The target was a translation elongation factor-like protein from Candidatus Ryanbacteria.

Target sequence: MEEKEIGTVTHYYNRAGVAVIKLADSIHIGDLVKFKKGSGDVEQAVVSLQIDHQNIPSAQRGAEVAMKVSEHVKPGTRITRLA

Starting nanobody, numbered sequentially along the chain: QVQLVESGGGSVQAGGSLRLSCVASGDTFNIELMGWFRQAPGKEREGVAALNIGDGIIYYADSVKGRFTVSLDNAKNTVYLQMNSLKPEDTALYYCAAIVLARGSSGRYYWVRYWGQGTQVTVSA

Predicted structure:
């Protein structure tokens, strides 16, 4: 199982269940990702993706994106993409 | 378990149209997203279009906006990709994908991505 680090959480909006992520690599709708938490990794798919409140199918390194997440992730949480 | 079967690929001349179909079967109740990806020779696989089942939001790659349309027939568990104004650059192996939130025997949920076998689209000048 190969993982590639793709970014870090910068904000989390608790009521919306949305994480904001600063990307170090590309991300696409449909990717499988892991949030690297100390209490155990959270694995999920990218089923929503936005920049500046606009729905986008993908984003490149350097972008800051928002996505729905299934569990709380705090700022600083690293994210990997599963191959 | 979900199985995806694509159909509708073929050869057409530039400017032509094709309609791809992807029929989902099995445990389709928990499909959260269905979409189309493509891979041309010597290139990385790219997302073409996707539909989030839960909120109805549709995503299109910039290269296909205005030319391709994704749609869903819930009664047939079928997603379609209508491809109009085809260009040689659209030549690729097209894959259907589904994102499912599955439940294991222990009761724990996990995300799974399923792929179809792919269907070839060839657009000649």
């Amino acid at each position: 199982m190969e993982e590639k680090e793709i970014g870090t959480v910068t904000h989390y909006y608790n009521r919306a269940g949305v994480a904001v992520i600063k990307l170090a690599d590309s991300i696409h709708i449909g990717d499988l990702v892991k949030f690297k938490k100390g209490s155990g990794d959270v694995e999920q798919a990218v089923v929503s993706l936005q920049i500046d409140h606009q729905n986008i199918p993908s984003a490149q390194r350097g972008a800051e994106v928002a996505m729905k997440v299934s569990e709380h992730v705090k700022p600083g949480t690293r994210i990997t993409r599963l191959a | 378990q979900v199985q995806l079967v694509e159909s509708g690929g073929g050869s057409v001349q530039a400017g032509g149209s094709l309609r791809l179909s992807c029929v989902a079967s099995g445990d389709t109740f928990n499909i959260e997203l269905m979409g189309w990806f493509r891979q041309a020779p010597g290139k990385e696989r790219e997302g073409v279009a996707a539909l989030n089942i839960g909120d109805g939001i549709i995503y299109y790659a910039d290269s296909v906006k205005g030319r391709f349309t994704v749609s869903l027939d819930n009664a047939k568990n079928t997603v379609y990709l209508q491809m109009n104004s085809l260009k040689p650059e659209d030549t690729a192996l097209y894959y259907c994908a589904a994102i499912v939130l599955a439940r294991g025997s222990s009761g724990r949920y996990y995300w799974v991505r399923y792929w179809g076998q792919g269907t070839q689209v060839t657009v000649s000048a």

All structures and changes in binding described here came from computational prediction, and none was measured.

## Design 1: Ile57 in CDR2

Versus the running best, at this point the starting nanobody, changing isoleucine 57 to asparagine was predicted to bind about equally well. The isoleucine had rested against target Asn55, which the asparagine only grazed. Elsewhere, binder Ile58 gained a backbone hydrogen bond to that residue, and salt bridges joined binder Asp55 to target Lys68 and binder Arg113 to target Asp31. These gains may have offset the looser packing. Ile57 stayed.

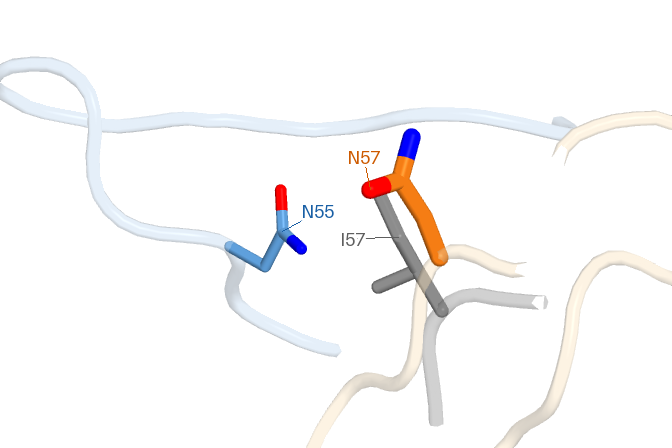
Isoleucine 57 to asparagine beside target Asn55, with the old side chain gray, the new one orange and the target blue. Here and below, any dashes link polar atoms that lie close in one sampled model; only those that persist from model to model count as bonds in the text.

## Design 2: Arg113 in CDR3

In terms of predicted binding, arginine 113 to tyrosine was neither a gain nor a loss relative to the running best. Both residues hydrogen-bonded to the backbone of target Gly30, but the tyrosine leaned on target Ala45 instead of Leu32. The nanobody shifted, gaining contacts with target Ile29, Gly30 and Asn55 while its Tyr59 left target Ile56 and Pro57. The exchange appeared even, and Arg113 was retained.

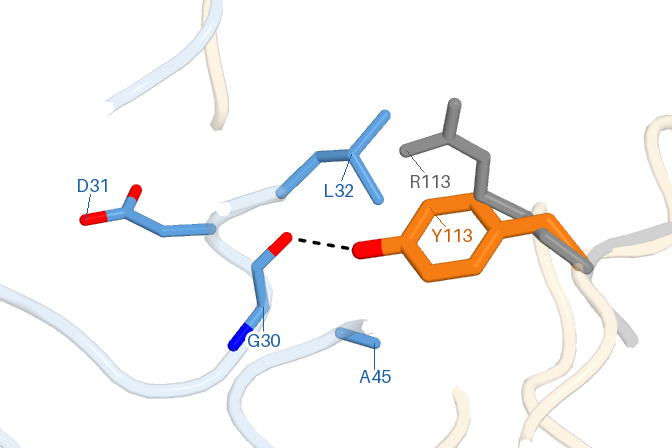
Arginine 113 to tyrosine near target Gly30, Asp31, Leu32 and Ala45, with the old binder overlaid on the new pose.

## Design 3: Tyr59 in CDR2

When tyrosine 59 to methionine was evaluated, the binder was predicted to bind far more weakly than the running best. The tyrosine had lain across target Ile29, Asn55, Ile56 and Pro57. With methionine, the nanobody could not be placed reliably on the target. A slender, flexible chain was probably a poor substitute for a broad ring on this largely nonpolar patch, and the change was dropped.

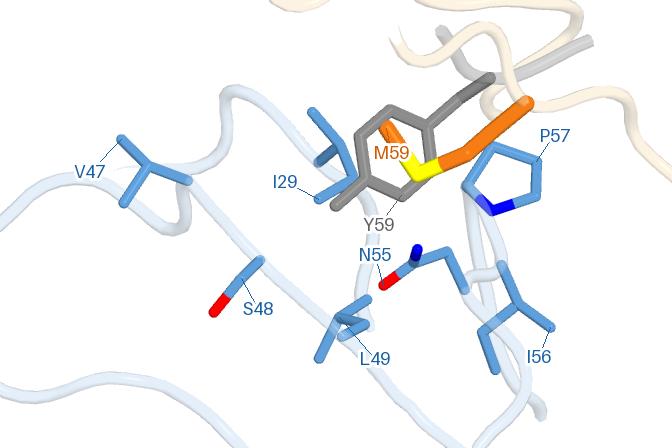
Tyrosine 59 to methionine among target residues including Ile29, Asn55, Ile56 and Pro57.

## Design 4: Trp111 in CDR3

Tryptophan 111 to asparagine, set against the running best, came out far stronger in predicted binding. The tryptophan had covered target Gln44, Ala45 and Val47. The asparagine gave up Val47, kept the other contacts and added a hydrogen bond to the backbone of Ala45, while binder Arg108 gained one to the backbone of target Asp41. A small amide able to pair with the target's strand seemed to be worth more here than bulk. This design became the running best.

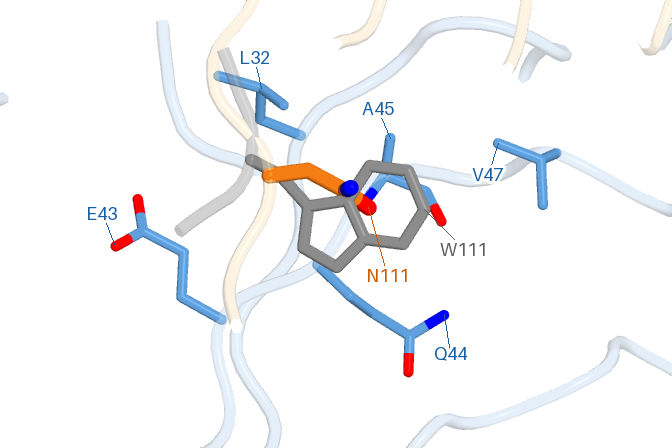
Tryptophan 111 to asparagine beside target Leu32, Glu43, Gln44, Ala45 and Val47.

## Design 5: Gly104 in CDR3

Following the change of glycine 104 to arginine, the binder was expected to grip the target much more tightly. Glycine, which lacks a side chain, had made no lasting contact. The long, positively charged arginine reached target Glu43 and formed a salt bridge, the likely source of the gain. Arg104 was carried forward alongside Asn111.

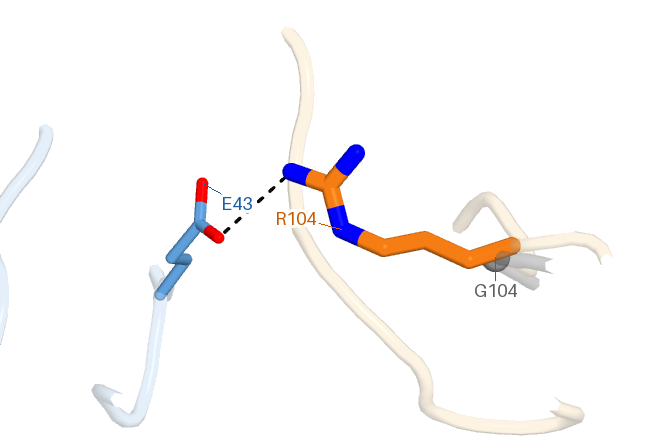
Glycine 104 to arginine beside target Glu43.

## Design 6: Tyr110 in CDR3

Were tyrosine 110 to asparagine adopted, the prediction was that the target would be held far more weakly. The tyrosine had pressed against target Glu43, whereas the shorter asparagine scarcely reached it. The salt bridge from binder Arg104 to that glutamate also disappeared, suggesting that the ring had helped to keep the charged pair aligned. Tyr110 was kept.

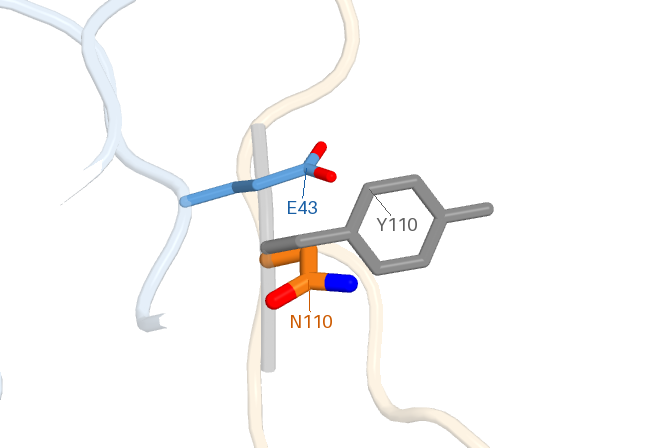
Tyrosine 110 to asparagine beside target Glu43.

## Design 7: Arg113 in CDR3

Versus the running best, arginine 113 to serine was predicted to bind much worse. The arginine had combined a hydrogen bond to the backbone of target Gly30 with packing against Leu32. Serine lost the bond and only brushed target Leu32 and Ala45, and the nanobody took up a different pose. It was probably too short to do either job, and the arginine remained.

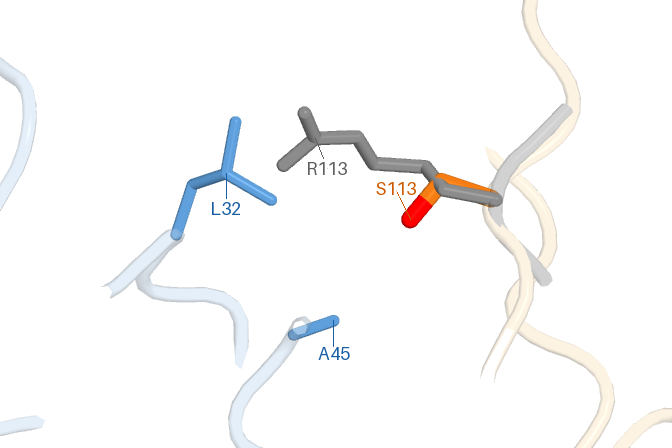
Arginine 113 to serine near target Leu32 and Ala45, with the old binder overlaid on the new pose.

## Design 8: Ile99 in CDR3

In terms of modelled binding, isoleucine 99 to histidine was a large step backward from the running best. Histidine preserved the isoleucine's contacts with target Gly30 and Ala45 and even added a hydrogen bond to the Gly30 backbone. However, binder Asn111 lost its bond to the backbone of Ala45. The polar ring may have disturbed a more valuable bond than the one it made. The change was discarded.

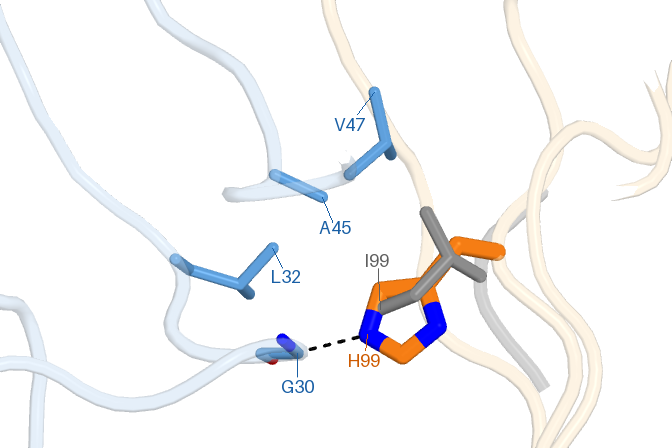
Isoleucine 99 to histidine among target Gly30, Leu32, Ala45 and Val47.

## Design 9: Tyr59 in CDR2

Evaluation of tyrosine 59 to valine gave a binder predicted to bind far more weakly than the running best. Valine still met target Asn55, Ile56 and Pro57 but no longer reached Ile29. As with methionine, nonpolar character alone seemed insufficient without the breadth of the ring. Tyr59 stayed in place.

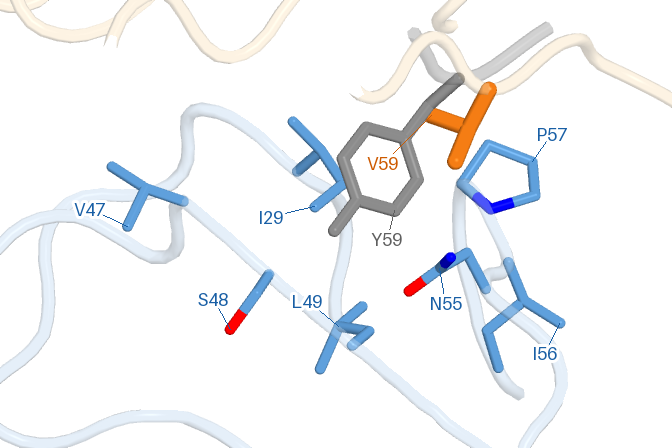
Tyrosine 59 to valine among target residues including Ile29, Asn55, Ile56 and Pro57.

## Design 10: Ala50 in CDR2

Alanine 50 to proline, compared with the running best, was stronger in predicted binding. The alanine had made only glancing contact with target Ile29, and the proline ring settled against it, plausibly filling a small nonpolar gap. Binder Arg108 also ceased to sit close to the like charge of target Lys37, which may have helped. Pro50 joined Arg104 and Asn111 in the running best.

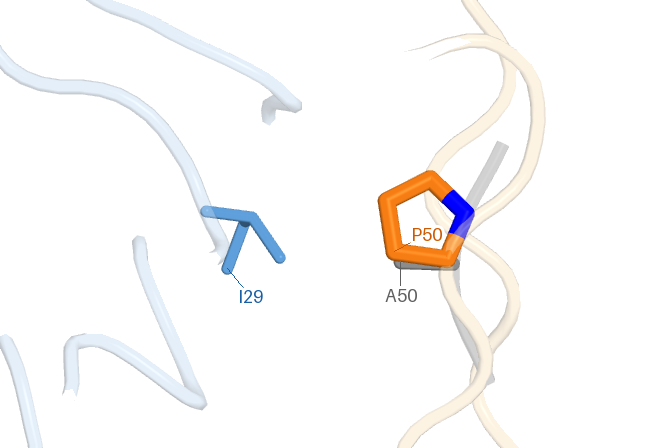
Alanine 50 to proline beside target Ile29.

## Design 11: Leu33 in CDR1

Following the change of leucine 33 to proline, the binder was expected to hold the target much less tightly. The leucine had made a hydrophobic contact with target Val47, and the variant yielded no dependable binding pose. Proline has a shorter reach, restricts the backbone and lacks an amide hydrogen, so it may have both removed the contact and distorted CDR1. Leu33 was retained.

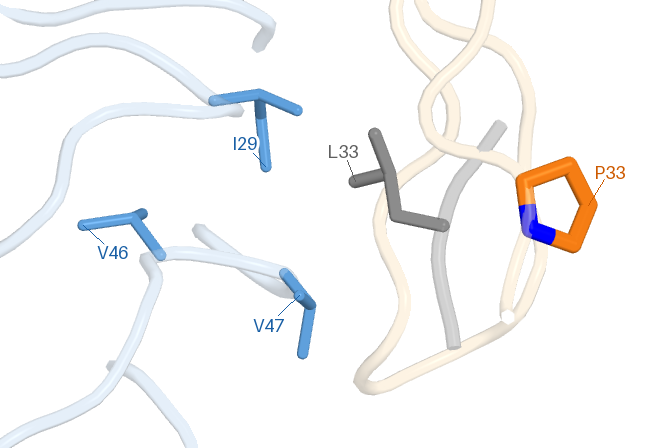
Leucine 33 to proline near target Ile29, Val46 and Val47, with the variant overlaid on the earlier design's pose.

## Design 12: Tyr59 in CDR2

Had tyrosine 59 to leucine been adopted, the target would have been held far more weakly, according to the model. Leucine touched target Ile29, Asn55 and Pro57 but missed Ile56, and binder Ile57 came away from target Asn55. Reaching Ile29, which valine had not done, was therefore not enough. The aliphatic replacements all pointed to a need for a wide, flat side chain, and the tyrosine was kept.

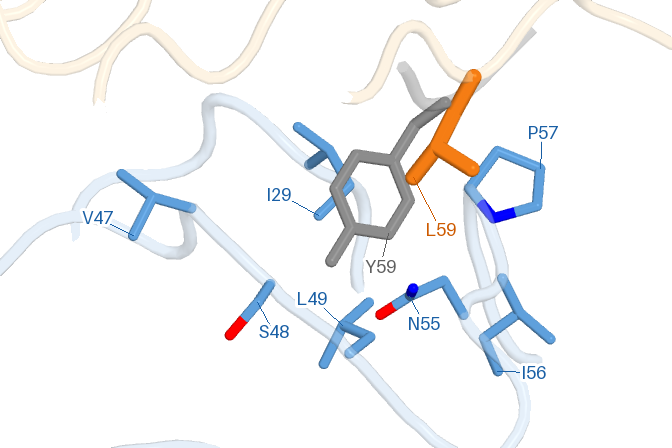
Tyrosine 59 to leucine among target residues including Ile29, Asn55, Ile56 and Pro57.

## Design 13: Arg104 in CDR3

Versus the running best, arginine 104 to tyrosine was predicted to bind about as well. A hydrogen bond to target Glu43 replaced the salt bridge, and binder Tyr110 lost its contact with that glutamate. Position 104 thus seemed to need a long hydrogen-bond donor more than a charge, and the Tyr110 contact appeared dispensable in this arrangement. With nothing gained, Arg104 stayed.

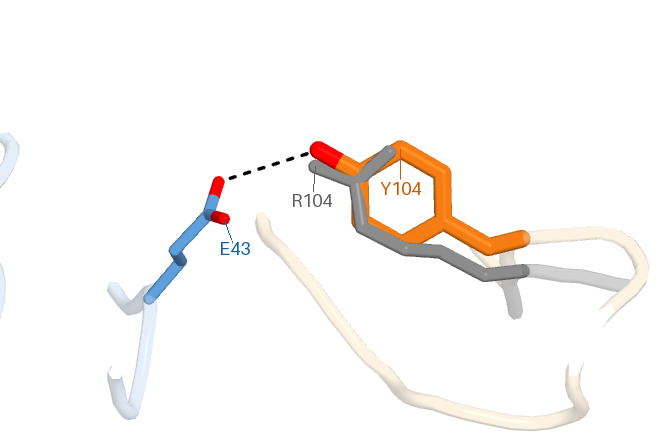
Arginine 104 to tyrosine beside target Glu43.

## Design 14: Arg113 in CDR3

In terms of predicted binding, arginine 113 to tyrosine, now made alongside Pro50, Arg104 and Asn111, was a large step backward from the running best. The tyrosine kept the arginine's contacts with target Gly30 and Leu32, and added a bond to the backbone of Asp31 and packing against Ala45. Binder Leu33 also reached target Ile29. Yet binder Tyr110 parted from target Glu43, and binder Asn111 from target Gln44.

The same change had been neutral in the starting nanobody, so the ring may have conflicted with the way the altered CDR3 lay along the strand. Arg113 was kept.

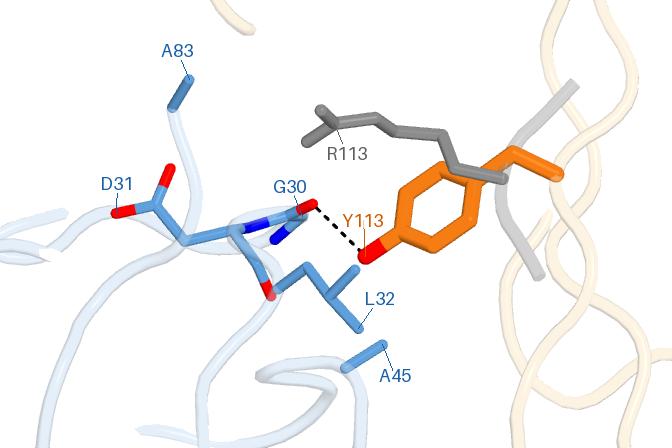
Arginine 113 to tyrosine among target Gly30, Asp31, Leu32, Ala45 and Ala83.

## Design 15: Ile57 in CDR2

When isoleucine 57 to valine was evaluated, the binder was predicted to bind about as strongly as the running best. Valine, shorter by a carbon, lay against target Asn55 as the isoleucine had. Together with the earlier asparagine, this suggested a tolerant position. The running best was unchanged.

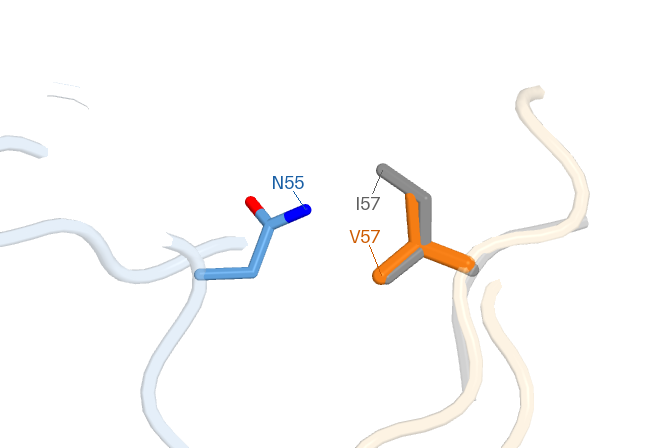
Isoleucine 57 to valine beside target Asn55.

## Design 16: Asn111 in CDR3

Asparagine 111 to isoleucine, set against the running best, came out far weaker in predicted binding. The isoleucine touched target Leu32 and Gln44, but its hydrocarbon side chain could not hydrogen-bond to Ala45. Although binder Ile99 gained contact with target Gly30, binder Arg108 lost its bond to the target Gly40 backbone and its salt bridge to Glu71, and binder Tyr110 left target Glu43. The asparagine appeared to anchor this whole stretch of CDR3, and it was retained.

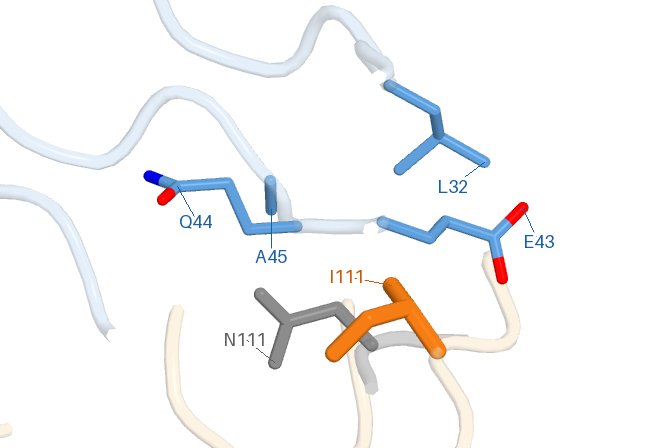
Asparagine 111 to isoleucine beside target Leu32, Glu43, Gln44 and Ala45.

## Design 17: Pro50 in CDR2

Following the change of proline 50 to glutamate, the binder was expected to bind the target much less tightly. Glutamate still lay against target Ile29, but binder Arg113 lost contact with target Leu32. Placing a carboxylate against a hydrophobic side chain probably cost hydration without providing a charged partner. Pro50 stayed.

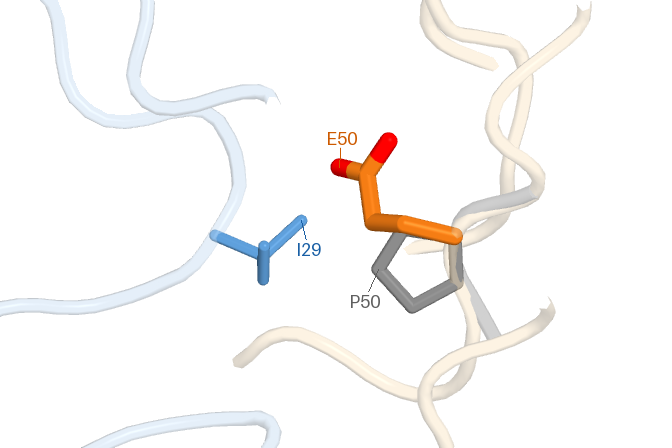
Proline 50 to glutamate beside target Ile29.

## The best design

The best design overall was design 10, which combined alanine 50 to proline, glycine 104 to arginine and tryptophan 111 to asparagine. It was predicted to bind far better than the starting nanobody, and its interface was modelled with confidence.

Final sequence: QVQLVESGGGSVQAGGSLRLSCVASGDTFNIELMGWFRQAPGKEREGVAPLNIGDGIIYYADSVKGRFTVSLDNAKNTVYLQMNSLKPEDTALYYCAAIVLARRSSGRYYNVRYWGQGTQVTVSA

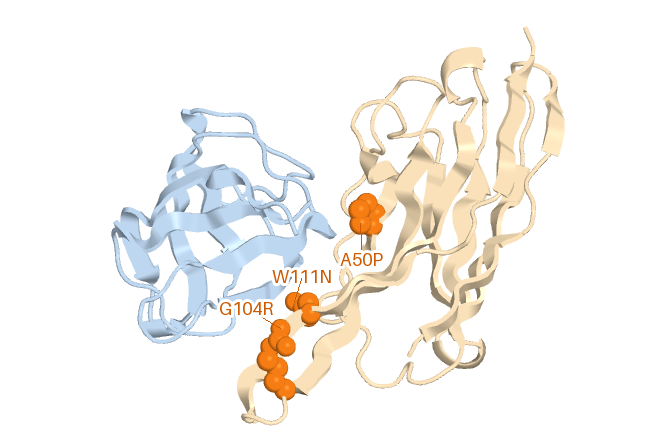
The whole final complex, with the target pale blue, the binder pale orange and side chains that differ from the start as orange spheres.

## What the predictions favored

Along the target strand from Glu43 to Ala45, the predictions favored well-placed polar groups. Binder position 111 did best with a small amide bonded to the backbone of target Ala45, with nonpolar Ile99 nearby. Position 104 called for a long donor to target Glu43, either arginine or tyrosine, and the arginine appeared to rely on Tyr110. Binder Arg108 extended the interface to target Gly40, Asp41 and Glu71, though it was never varied. At 113, arginine was preferred for reaching both the target Gly30 backbone and Leu32.

Around target Ile29, Val47 and the loop from Asn55 to Pro57, the predictions favored close nonpolar packing: a broad aromatic ring at binder position 59, a compact proline at 50 and leucine at 33. Binder Asn52, also never varied, bonded to the backbone of target Val47, while position 57 tolerated both replacements tried.

The predictions disfavored aliphatic residues at 59, a negative charge at 50, proline at 33, histidine at 99, short side chains at 110 or 113, and hydrophobic ones at 111. Tyrosine at 113 was disfavored once the other changes were in place. An added hydrogen bond did not ensure better predicted binding when neighboring contacts were lost with it.